Side-chain replacements in a minibinder against a putative restriction endonuclease

Our target is a putative restriction endonuclease domain-containing protein from an Acidobacteriota bacterium, or possibly one domain of it: MTGVQAAIPRVSFADLERWPEDGRRYELYDGEVYVVPSPIPLHQIVSARLYLALEEHTRAYGGVVLYAPLDIVLTDFDVVQPDLIVFTRDRQHLIDPRKVIRHAPDLAIEILSPSTSANDRGRKMQLLARHRVKEYWLVDPDGVTIEVYRLSGERFVLEGTARGGEPVRSTLLPELHLRPCDLSDSSH

Our starting binder is a minibinder of 90 residues: DLEEEREEFLEALEELVEKYFKDPEAREELNEALKELRSNRGLSLEEIYYEFLRSAPQAFSTLSDEDLQRFFEDLRKIREAFAEFFAEQQ

The predicted pose of the binder on its target:
Amino acid sequence: MTGVQAAIPRVSFADLERWPEDGRRYELYDGEVYVVPSPIPLHQIVSARLYLALEEHTRAYGGVVLYAPLDIVLTDFDVVQPDLIVFTRDRQHLIDPRKVIRHAPDLAIEILSPSTSANDRGRKMQLLARHRVKEYWLVDPDGVTIEVYRLSGERFVLEGTARGGEPVRSTLLPELHLRPCDLSDSSH
Amino acid sequence: DLEEEREEFLEALEELVEKYFKDPEAREELNEALKELRSNRGLSLEEIYYEFLRSAPQAFSTLSDEDLQRFFEDLRKIREAFAEFFAEQQ
Repeated sequence: MTGVQAAIPRVSFADLERWPEDGRRYELYDGEVYVVPSPIPLHQIVSARLYLALEEHTRAYGGVVLYAPLDIVLTDFDVVQPDLIVFTRDRQHLIDPRKVIRHAPDLAIEILSPSTSANDRGRKMQLLARHRVKEYWLVDPDGVTIEVYRLSGERFVLEGTARGGEPVRSTLLPELHLRPCDLSDSSH
Repeated sequence: DLEEEREEFLEALEELVEKYFKDPEAREELNEALKELRSNRGLSLEEIYYEFLRSAPQAFSTLSDEDLQRFFEDLRKIREAFAEFFAEQQ
């Protein structure tokens, strides 16, 4: 919860809820609006394969995996739609399937594209760290990599990068079976 | 004093409408909304901002994604330029 002392008016989640439906998705960063780009098919393919790998783990060991479009309301003025999120077994009770999610996930995952990469590496990463997300992954389907960031103090620190056929290593998901090459069409 | 800042704020919003809303009907509707806000001298800058944001989304479908993103970036700069005056009206 921010201790807002600022007098500058900001766009809130309540404001977004009142806006007419225009087919767009919006994120909020301290009340500043970001227009979420529409995905291309590669994004959907990677997202689906990520989901299947993550769901395999959560089915066996508990937890829940969800994916965009889905609002995660961190504050009235901070709203994001990570490509995928995971709540671990100990925190899955925070998900009410009939309500907006108002809790930071344990893991957030972004699938990089040229149009979103700067935001994913910049203010989105910083916002998620401030809200104590424990791991943040950047998936690059073109480079066939998964960068795993872990929260350390107030910032994400790169813990490791899995490349190609190397398994992803995650403290949150220790039994995960995932390799970057499994996610994309390696037409090269 | 506050009257001048209020007029400058309204002018900045009008410039945004001219810059981004090229559809004639959308532009006309937003300009009429701003004209009404200008004539209502009882409104604070905060109230003008929020009333503008109640009107503007009706026209967002007339903008490309890129122009809409730029609109929000420019709107942020306007809010920051007037930050002191929002506080004084609370």

The site lies near the target's N-terminus. It takes in a loop around Ile8, Pro9 and Arg10, another carrying Trp19, Pro20 and Arg24, and strand residues Tyr26 and Glu32 to Val35. The binder meets it mainly with its third and fourth helices and the loop between them.

Nothing here has been assayed, and every structure and effect on binding is a model's prediction. Each variant is made from, and compared with, the best design so far, which we call the current lead. To begin with, that is the starting binder.

1. If we make the replacement Gln90Glu, binding to the target is predicted to be comparable. This is the binder's last residue. As glutamine it only grazes the target's Ala7, and as glutamate it just brushes the target's Met1. With so little contact either way, the new negative charge probably has little to act on. We keep the starting binder.

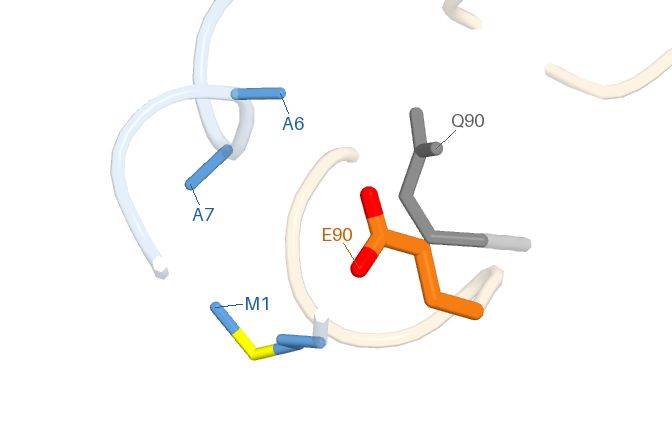
Gln90Glu, with the old side chain in gray, the new one in orange, and the target's Met1, Ala6 and Ala7 in blue. Dashes in these pictures mark polar contacts in a single prediction; the text goes by what most predictions agree on, which may be fewer bonds.

2. The predicted effect of Phe60Met together with Gln69Met is detrimental. In helix 3, methionine keeps Phe60's contact with the target's Trp19, but the backbone hydrogen bond to Arg24 goes. In helix 4, Gln69 lies against the target's Tyr34 and Val35 and hydrogen-bonds to the Val35 backbone, whereas Met69 simply rests on Val35 and Pro37. The whole binder shifts, and its Tyr49 moves from the target's Pro9 to Glu32. We cannot divide the blame between the replacements, and we keep neither.

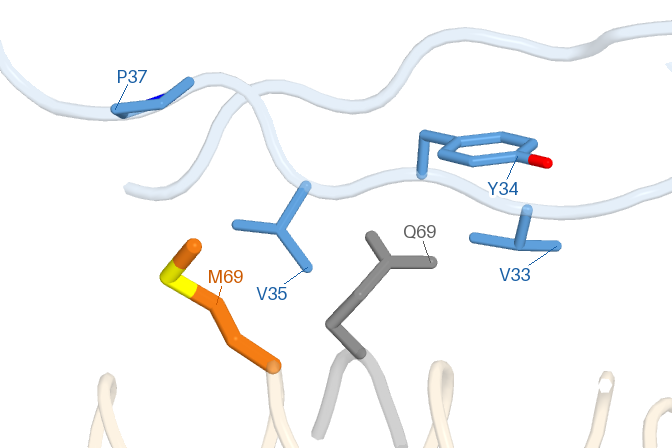
Gln69Met beside the target's Val33, Tyr34, Val35 and Pro37.

3. The Gln58Asn variant's modelled grip on the target is no tighter or looser than before. This shortens a helix 3 side chain by one carbon while preserving its amide. Both versions only skim the target's Pro20, so there seems to be little to lose. The current lead stands.

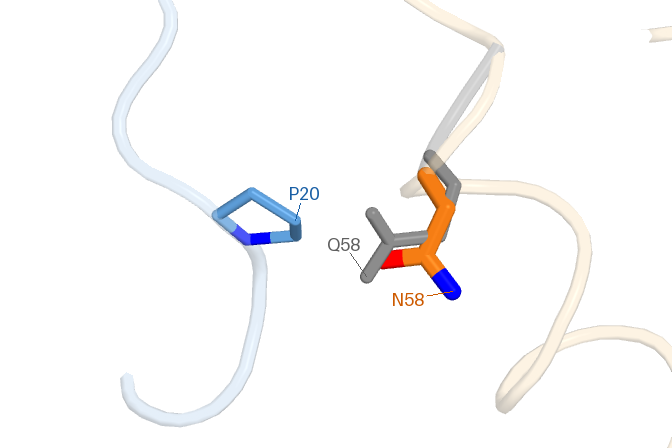
Gln58Asn next to the target's Pro20.

4. Binding after Pro57Ile and Arg76Val is expected to be about the same. Isoleucine takes over proline's place in helix 3, against the target's Trp19 and Pro20. In helix 4, valine still leans on the target's Glu32, which suggests that arginine's charge is not essential here. The binder's Glu80 also comes near Glu32, a potentially repulsive pairing. Neither replacement is carried forward.

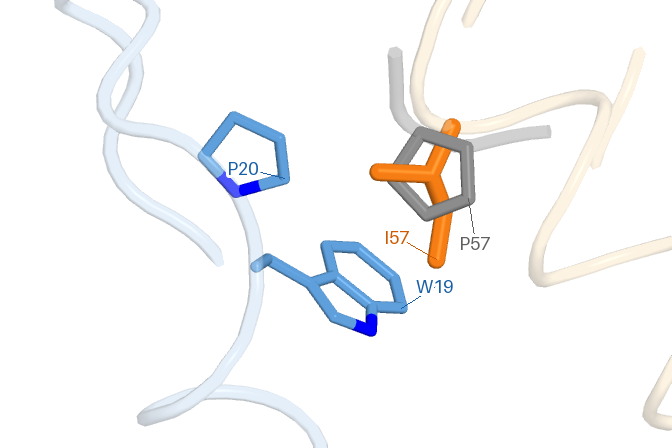
Pro57Ile with the target's Trp19 and Pro20.

5. With Tyr50Asn and Leu68Arg, predicted affinity is greatly diminished versus the current lead. Tyr50, in helix 3, sits on the target's Pro9 and hydrogen-bonds to the Arg10 backbone. Leu68, in helix 4, nestles among the target's Arg24, Tyr26 and Val35. The variant cannot be placed reliably, so we have no new contacts to read. Losing the ring could hurt, as could putting a positive charge beside Arg24. We discard the pair.

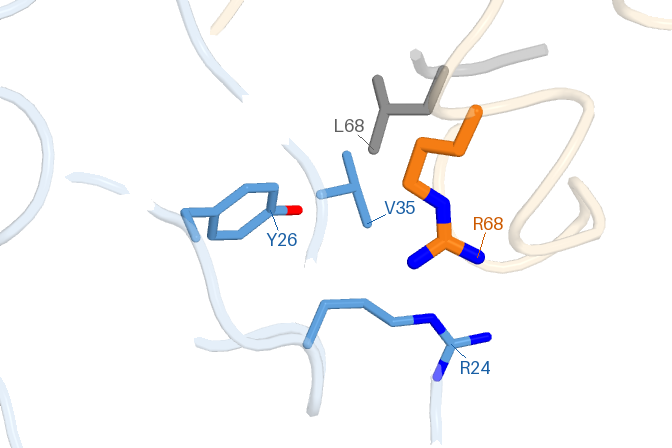
Leu68Arg and the target's Arg24, Tyr26 and Val35.

6. So, the Asp65Gly variant versus the current lead: they are predicted to bind about equally. Asp65, early in helix 4, forms a salt bridge with the target's Arg24, while glycine hardly reaches Arg24 or Val35. Salt bridges often contribute little when water competes for the charges, and that may be the case here. Asp65 stays.

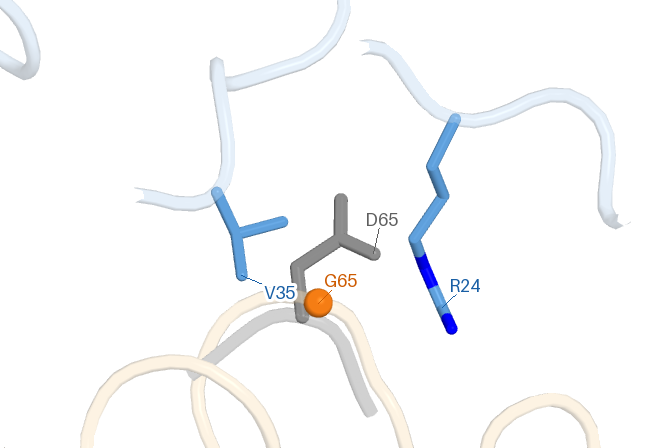
Asp65Gly near the target's Arg24 and Val35.

7. If we make Pro57Leu, binding is expected to be comparable. Leucine lies against the target's Trp19 and Pro20, as proline and isoleucine do, and the binder's Glu80 again approaches the target's Glu32. A larger hydrophobic side chain apparently fits here without adding anything. The current lead is unchanged.

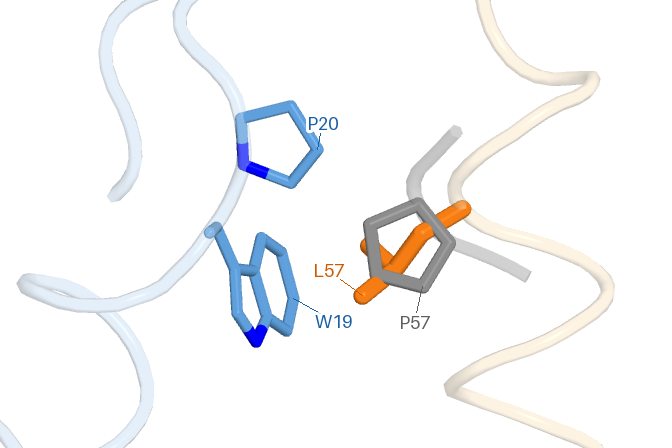
Pro57Leu alongside the target's Trp19 and Pro20.

8. The computed effect of Gln69Leu on binding is severely detrimental. Glutamine offers both contact with the target's Tyr34 and Val35 and a hydrogen bond to the Val35 backbone. Leucine has no amide to make that bond, and it branches closer to the main chain. Either difference might matter, but with no trustworthy structure for the variant we cannot say which. We keep Gln69.

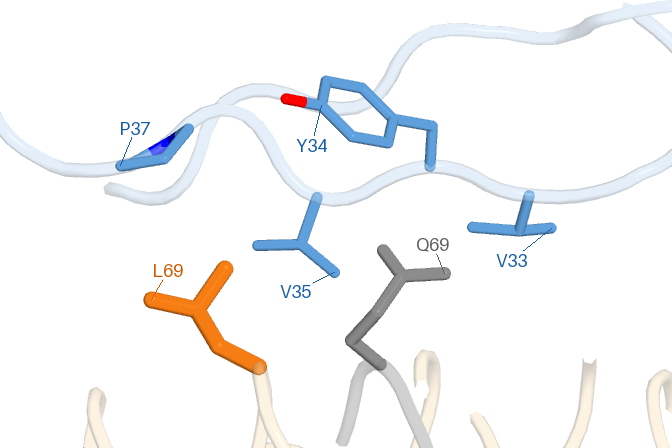
Gln69Leu with the target's Val33, Tyr34, Val35 and Pro37.

9. With Leu68Tyr and Arg76Asn, the variant's predicted grip is far looser than before. Both replacements are in helix 4, where Leu68 fits against the target's Arg24, Tyr26 and Val35, and Arg76 against Glu32. No dependable binding arrangement emerges. Since valine is tolerated at position 76 in variant 4, crowding by the tyrosine ring is the likelier cause, though the pair does not isolate it. Both are dropped.

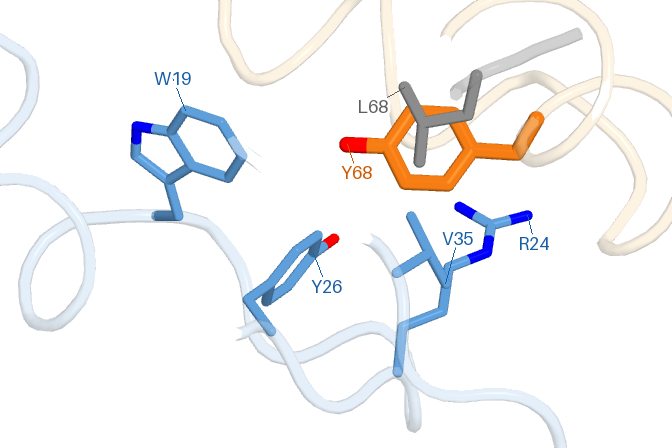
Leu68Tyr among the target's Trp19, Arg24, Tyr26 and Val35.

10. Binding after Tyr50His and Gln69Phe is predicted to be much the same. Histidine keeps a ring on the target's Pro9, and phenylalanine lies against its Tyr34, but the hydrogen bonds to the Arg10 and Val35 backbones disappear. A missing hydrogen bond is therefore unlikely to be the whole story for Gln69Leu. Perhaps an aromatic ring against Tyr34 compensates in a way that leucine cannot. We stay with the current lead.

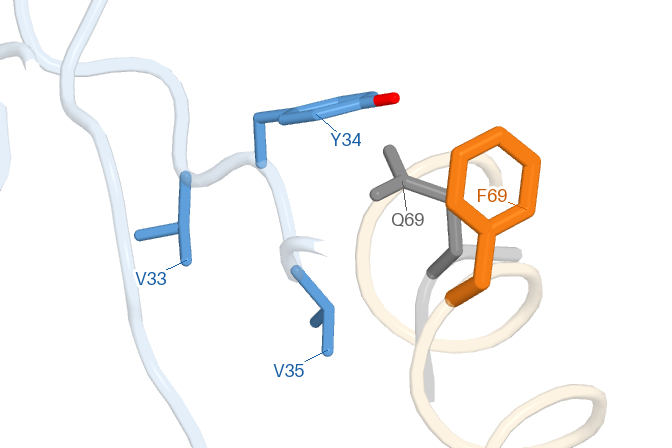
Gln69Phe beside the target's Val33, Tyr34 and Val35.

11. For Tyr49Met, computed affinity is sharply diminished versus the current lead. Tyr49, in helix 3, rests on the target's Pro9, and with methionine there the binder's placement becomes uncertain. Aromatic faces pair well with proline rings, and a flexible methionine, although hydrophobic, may be a poor substitute for that flat surface. We set it aside.

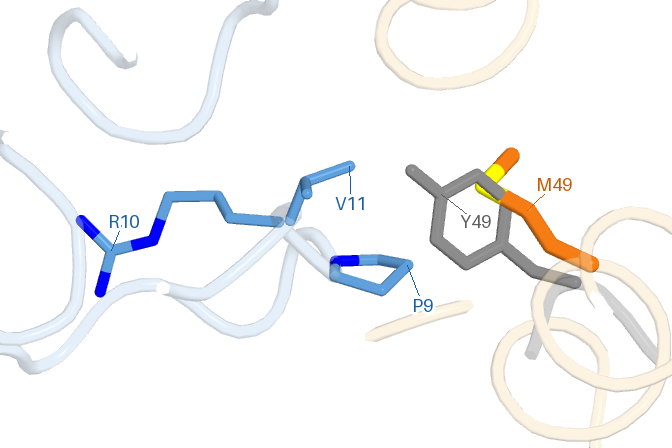
Tyr49Met, laid onto the earlier design's pose, with the target's Pro9, Arg10 and Val11.

12. So, the Leu63Val variant versus the current lead: the variant is predicted to bind tighter. Position 63 is in the loop between helices 3 and 4, and its backbone hydrogen-bonds to the target's Arg24 with either side chain. That contact does not explain the gain. Elsewhere, the binder's Gln58 now settles onto the target's Pro20, so the smaller, beta-branched valine may subtly adjust how helix 3 sits. This variant becomes the current lead.

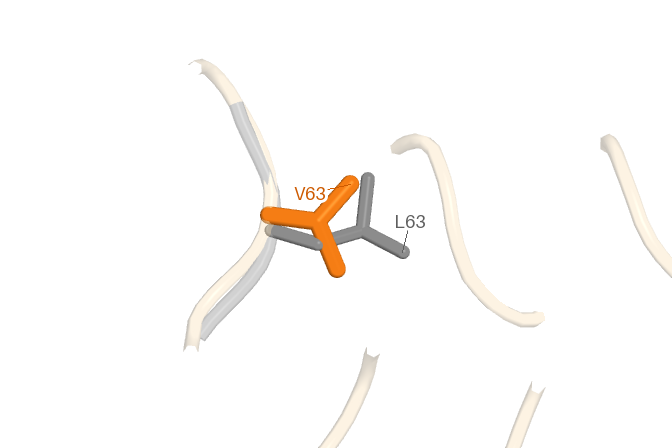
Leu63Val, with no target residue close enough to be drawn.

13. If we add Tyr49Phe and Pro57Ala, binding is expected to be far better. Phenylalanine sheds the hydroxyl but keeps an aromatic ring on the target's Pro9. Alanine holds on to the target's Trp19 while giving up Pro20, and the binder's Leu53 now reaches Trp19 too. A small, helix-friendly residue may let helix 3 close in on the tryptophan, but neither replacement is tested alone, so the credit belongs to the pair. Both join Val63 in the current lead.

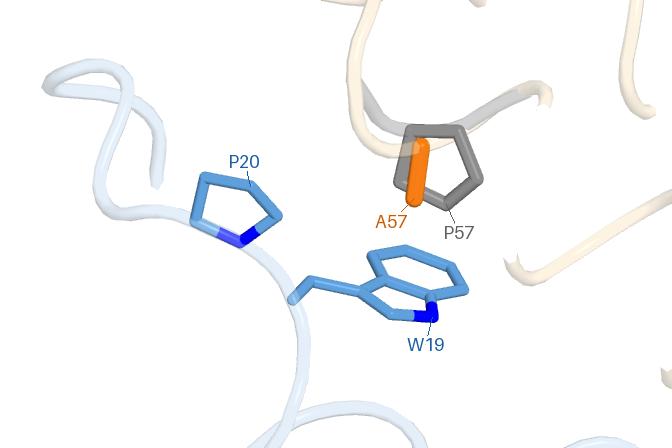
Pro57Ala next to the target's Trp19 and Pro20.

14. The modelled effect of Phe60Asp with Arg79Glu is strongly detrimental. Aspartate gains a salt bridge to the target's Arg24 and a hydrogen bond to Tyr26, but it abandons Trp19 and sits near the like-charged Asp22. In helix 4, Glu79 still touches the target's Ile8 but lacks arginine's hydrogen bond to the Pro9 backbone and salt bridge to Glu32. The binder's Arg76 picks up Glu32 and the backbones of Asp30 and Gly31. These new polar contacts apparently cannot offset the lost interactions and added negative charge. We keep neither replacement.

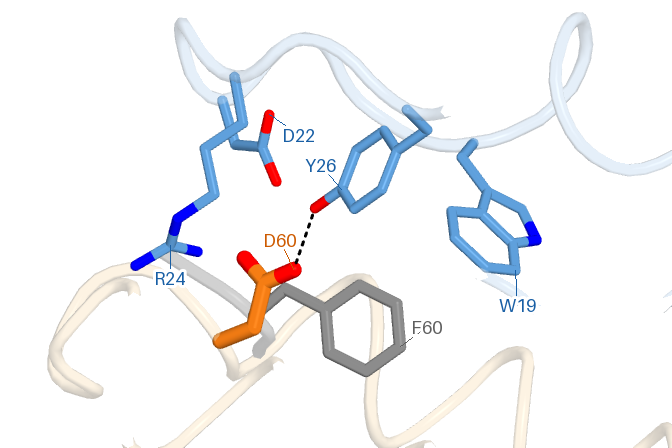
Phe60Asp among the target's Trp19, Asp22, Arg24 and Tyr26.

15. The Glu46Thr variant's predicted grip is neither tighter nor looser than before. Glutamate and threonine at this helix 3 position both make only glancing contact with the target's Pro9. Charge and length seem to matter little at this edge of the interface, and Glu46 remains.

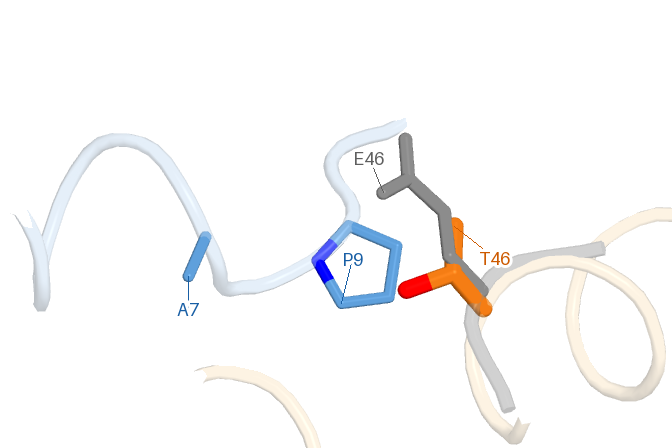
Glu46Thr near the target's Ala7 and Pro9.

16. Binding after Arg79Ala and Glu88Ala is computed to be about the same. Position 88, in helix 4, has no lasting contact with the target in either form. Ala79 touches the target's Pro9 but gives up arginine's contact with Ile8, its hydrogen bond and its salt bridge. Perhaps in compensation, the binder's Arg76 engages the target's Asp30, and its Phe72 reaches Tyr26. This suggests that variant 14 suffers from Asp60, Glu79 or both, more than from simply losing arginine. The current lead stands.

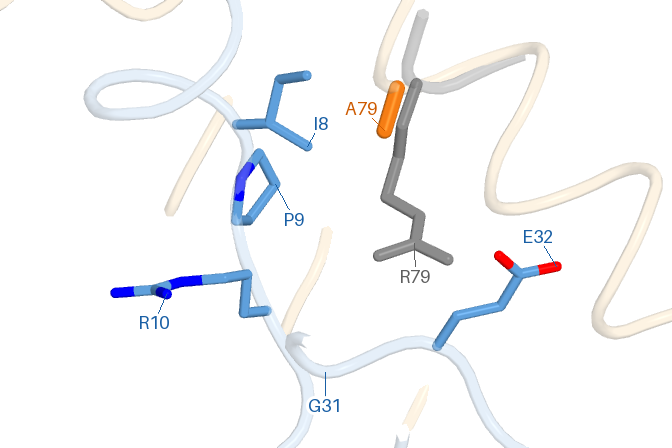
Arg79Ala with the target's Ile8, Pro9, Arg10, Gly31 and Glu32.

The best design overall is variant 13, which carries Tyr49Phe, Pro57Ala and Leu63Val. It is predicted to bind far better than the starting binder, and its interface is modelled with confidence.

Here is its sequence: DLEEEREEFLEALEELVEKYFKDPEAREELNEALKELRSNRGLSLEEIFYEFLRSAAQAFSTVSDEDLQRFFEDLRKIREAFAEFFAEQQ

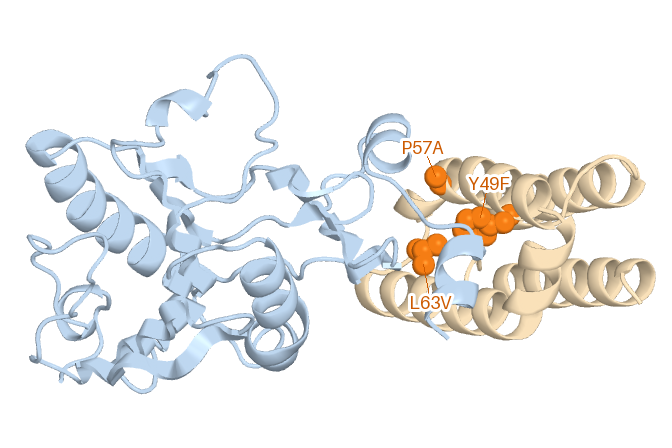
The whole final complex, with the target in pale blue, the binder in pale orange, and the side chains from Tyr49Phe, Pro57Ala and Leu63Val as orange spheres.

What, then, does this target want from a binder? The predictions favor well-fitted nonpolar contact around its Pro9, Trp19 and Val35. Against Pro9, they favor rings at binder positions 49 and 50, with phenylalanine and tyrosine in the best design. Around Trp19, that design gathers Leu53, Ala57, Phe60 and Phe72, although Leu53 and Phe72 are never varied. Larger hydrophobic residues at 57 bring no predicted gain, and valine is preferred to leucine in the loop at 63. Along the target's strands, the predictions favor leucine at 68 and glutamine at 69, where phenylalanine is also tolerated alongside His50.

Individual polar contacts look more negotiable. The salt bridge from binder Asp65 or Arg79 can go with little predicted cost, and the replacements tried at peripheral positions 46, 58, 88 and 90 change little. The predictions argue most directly against methionine at 49 and leucine at 69. From paired replacements, and so less certainly, they also warn against methionine at 60 or 69, asparagine at 50 or 76, arginine or tyrosine at 68, and acidic residues at 60 or 79. Above all, they favor preserving the aromatic and hydrophobic contacts and refining the fit with small changes around them.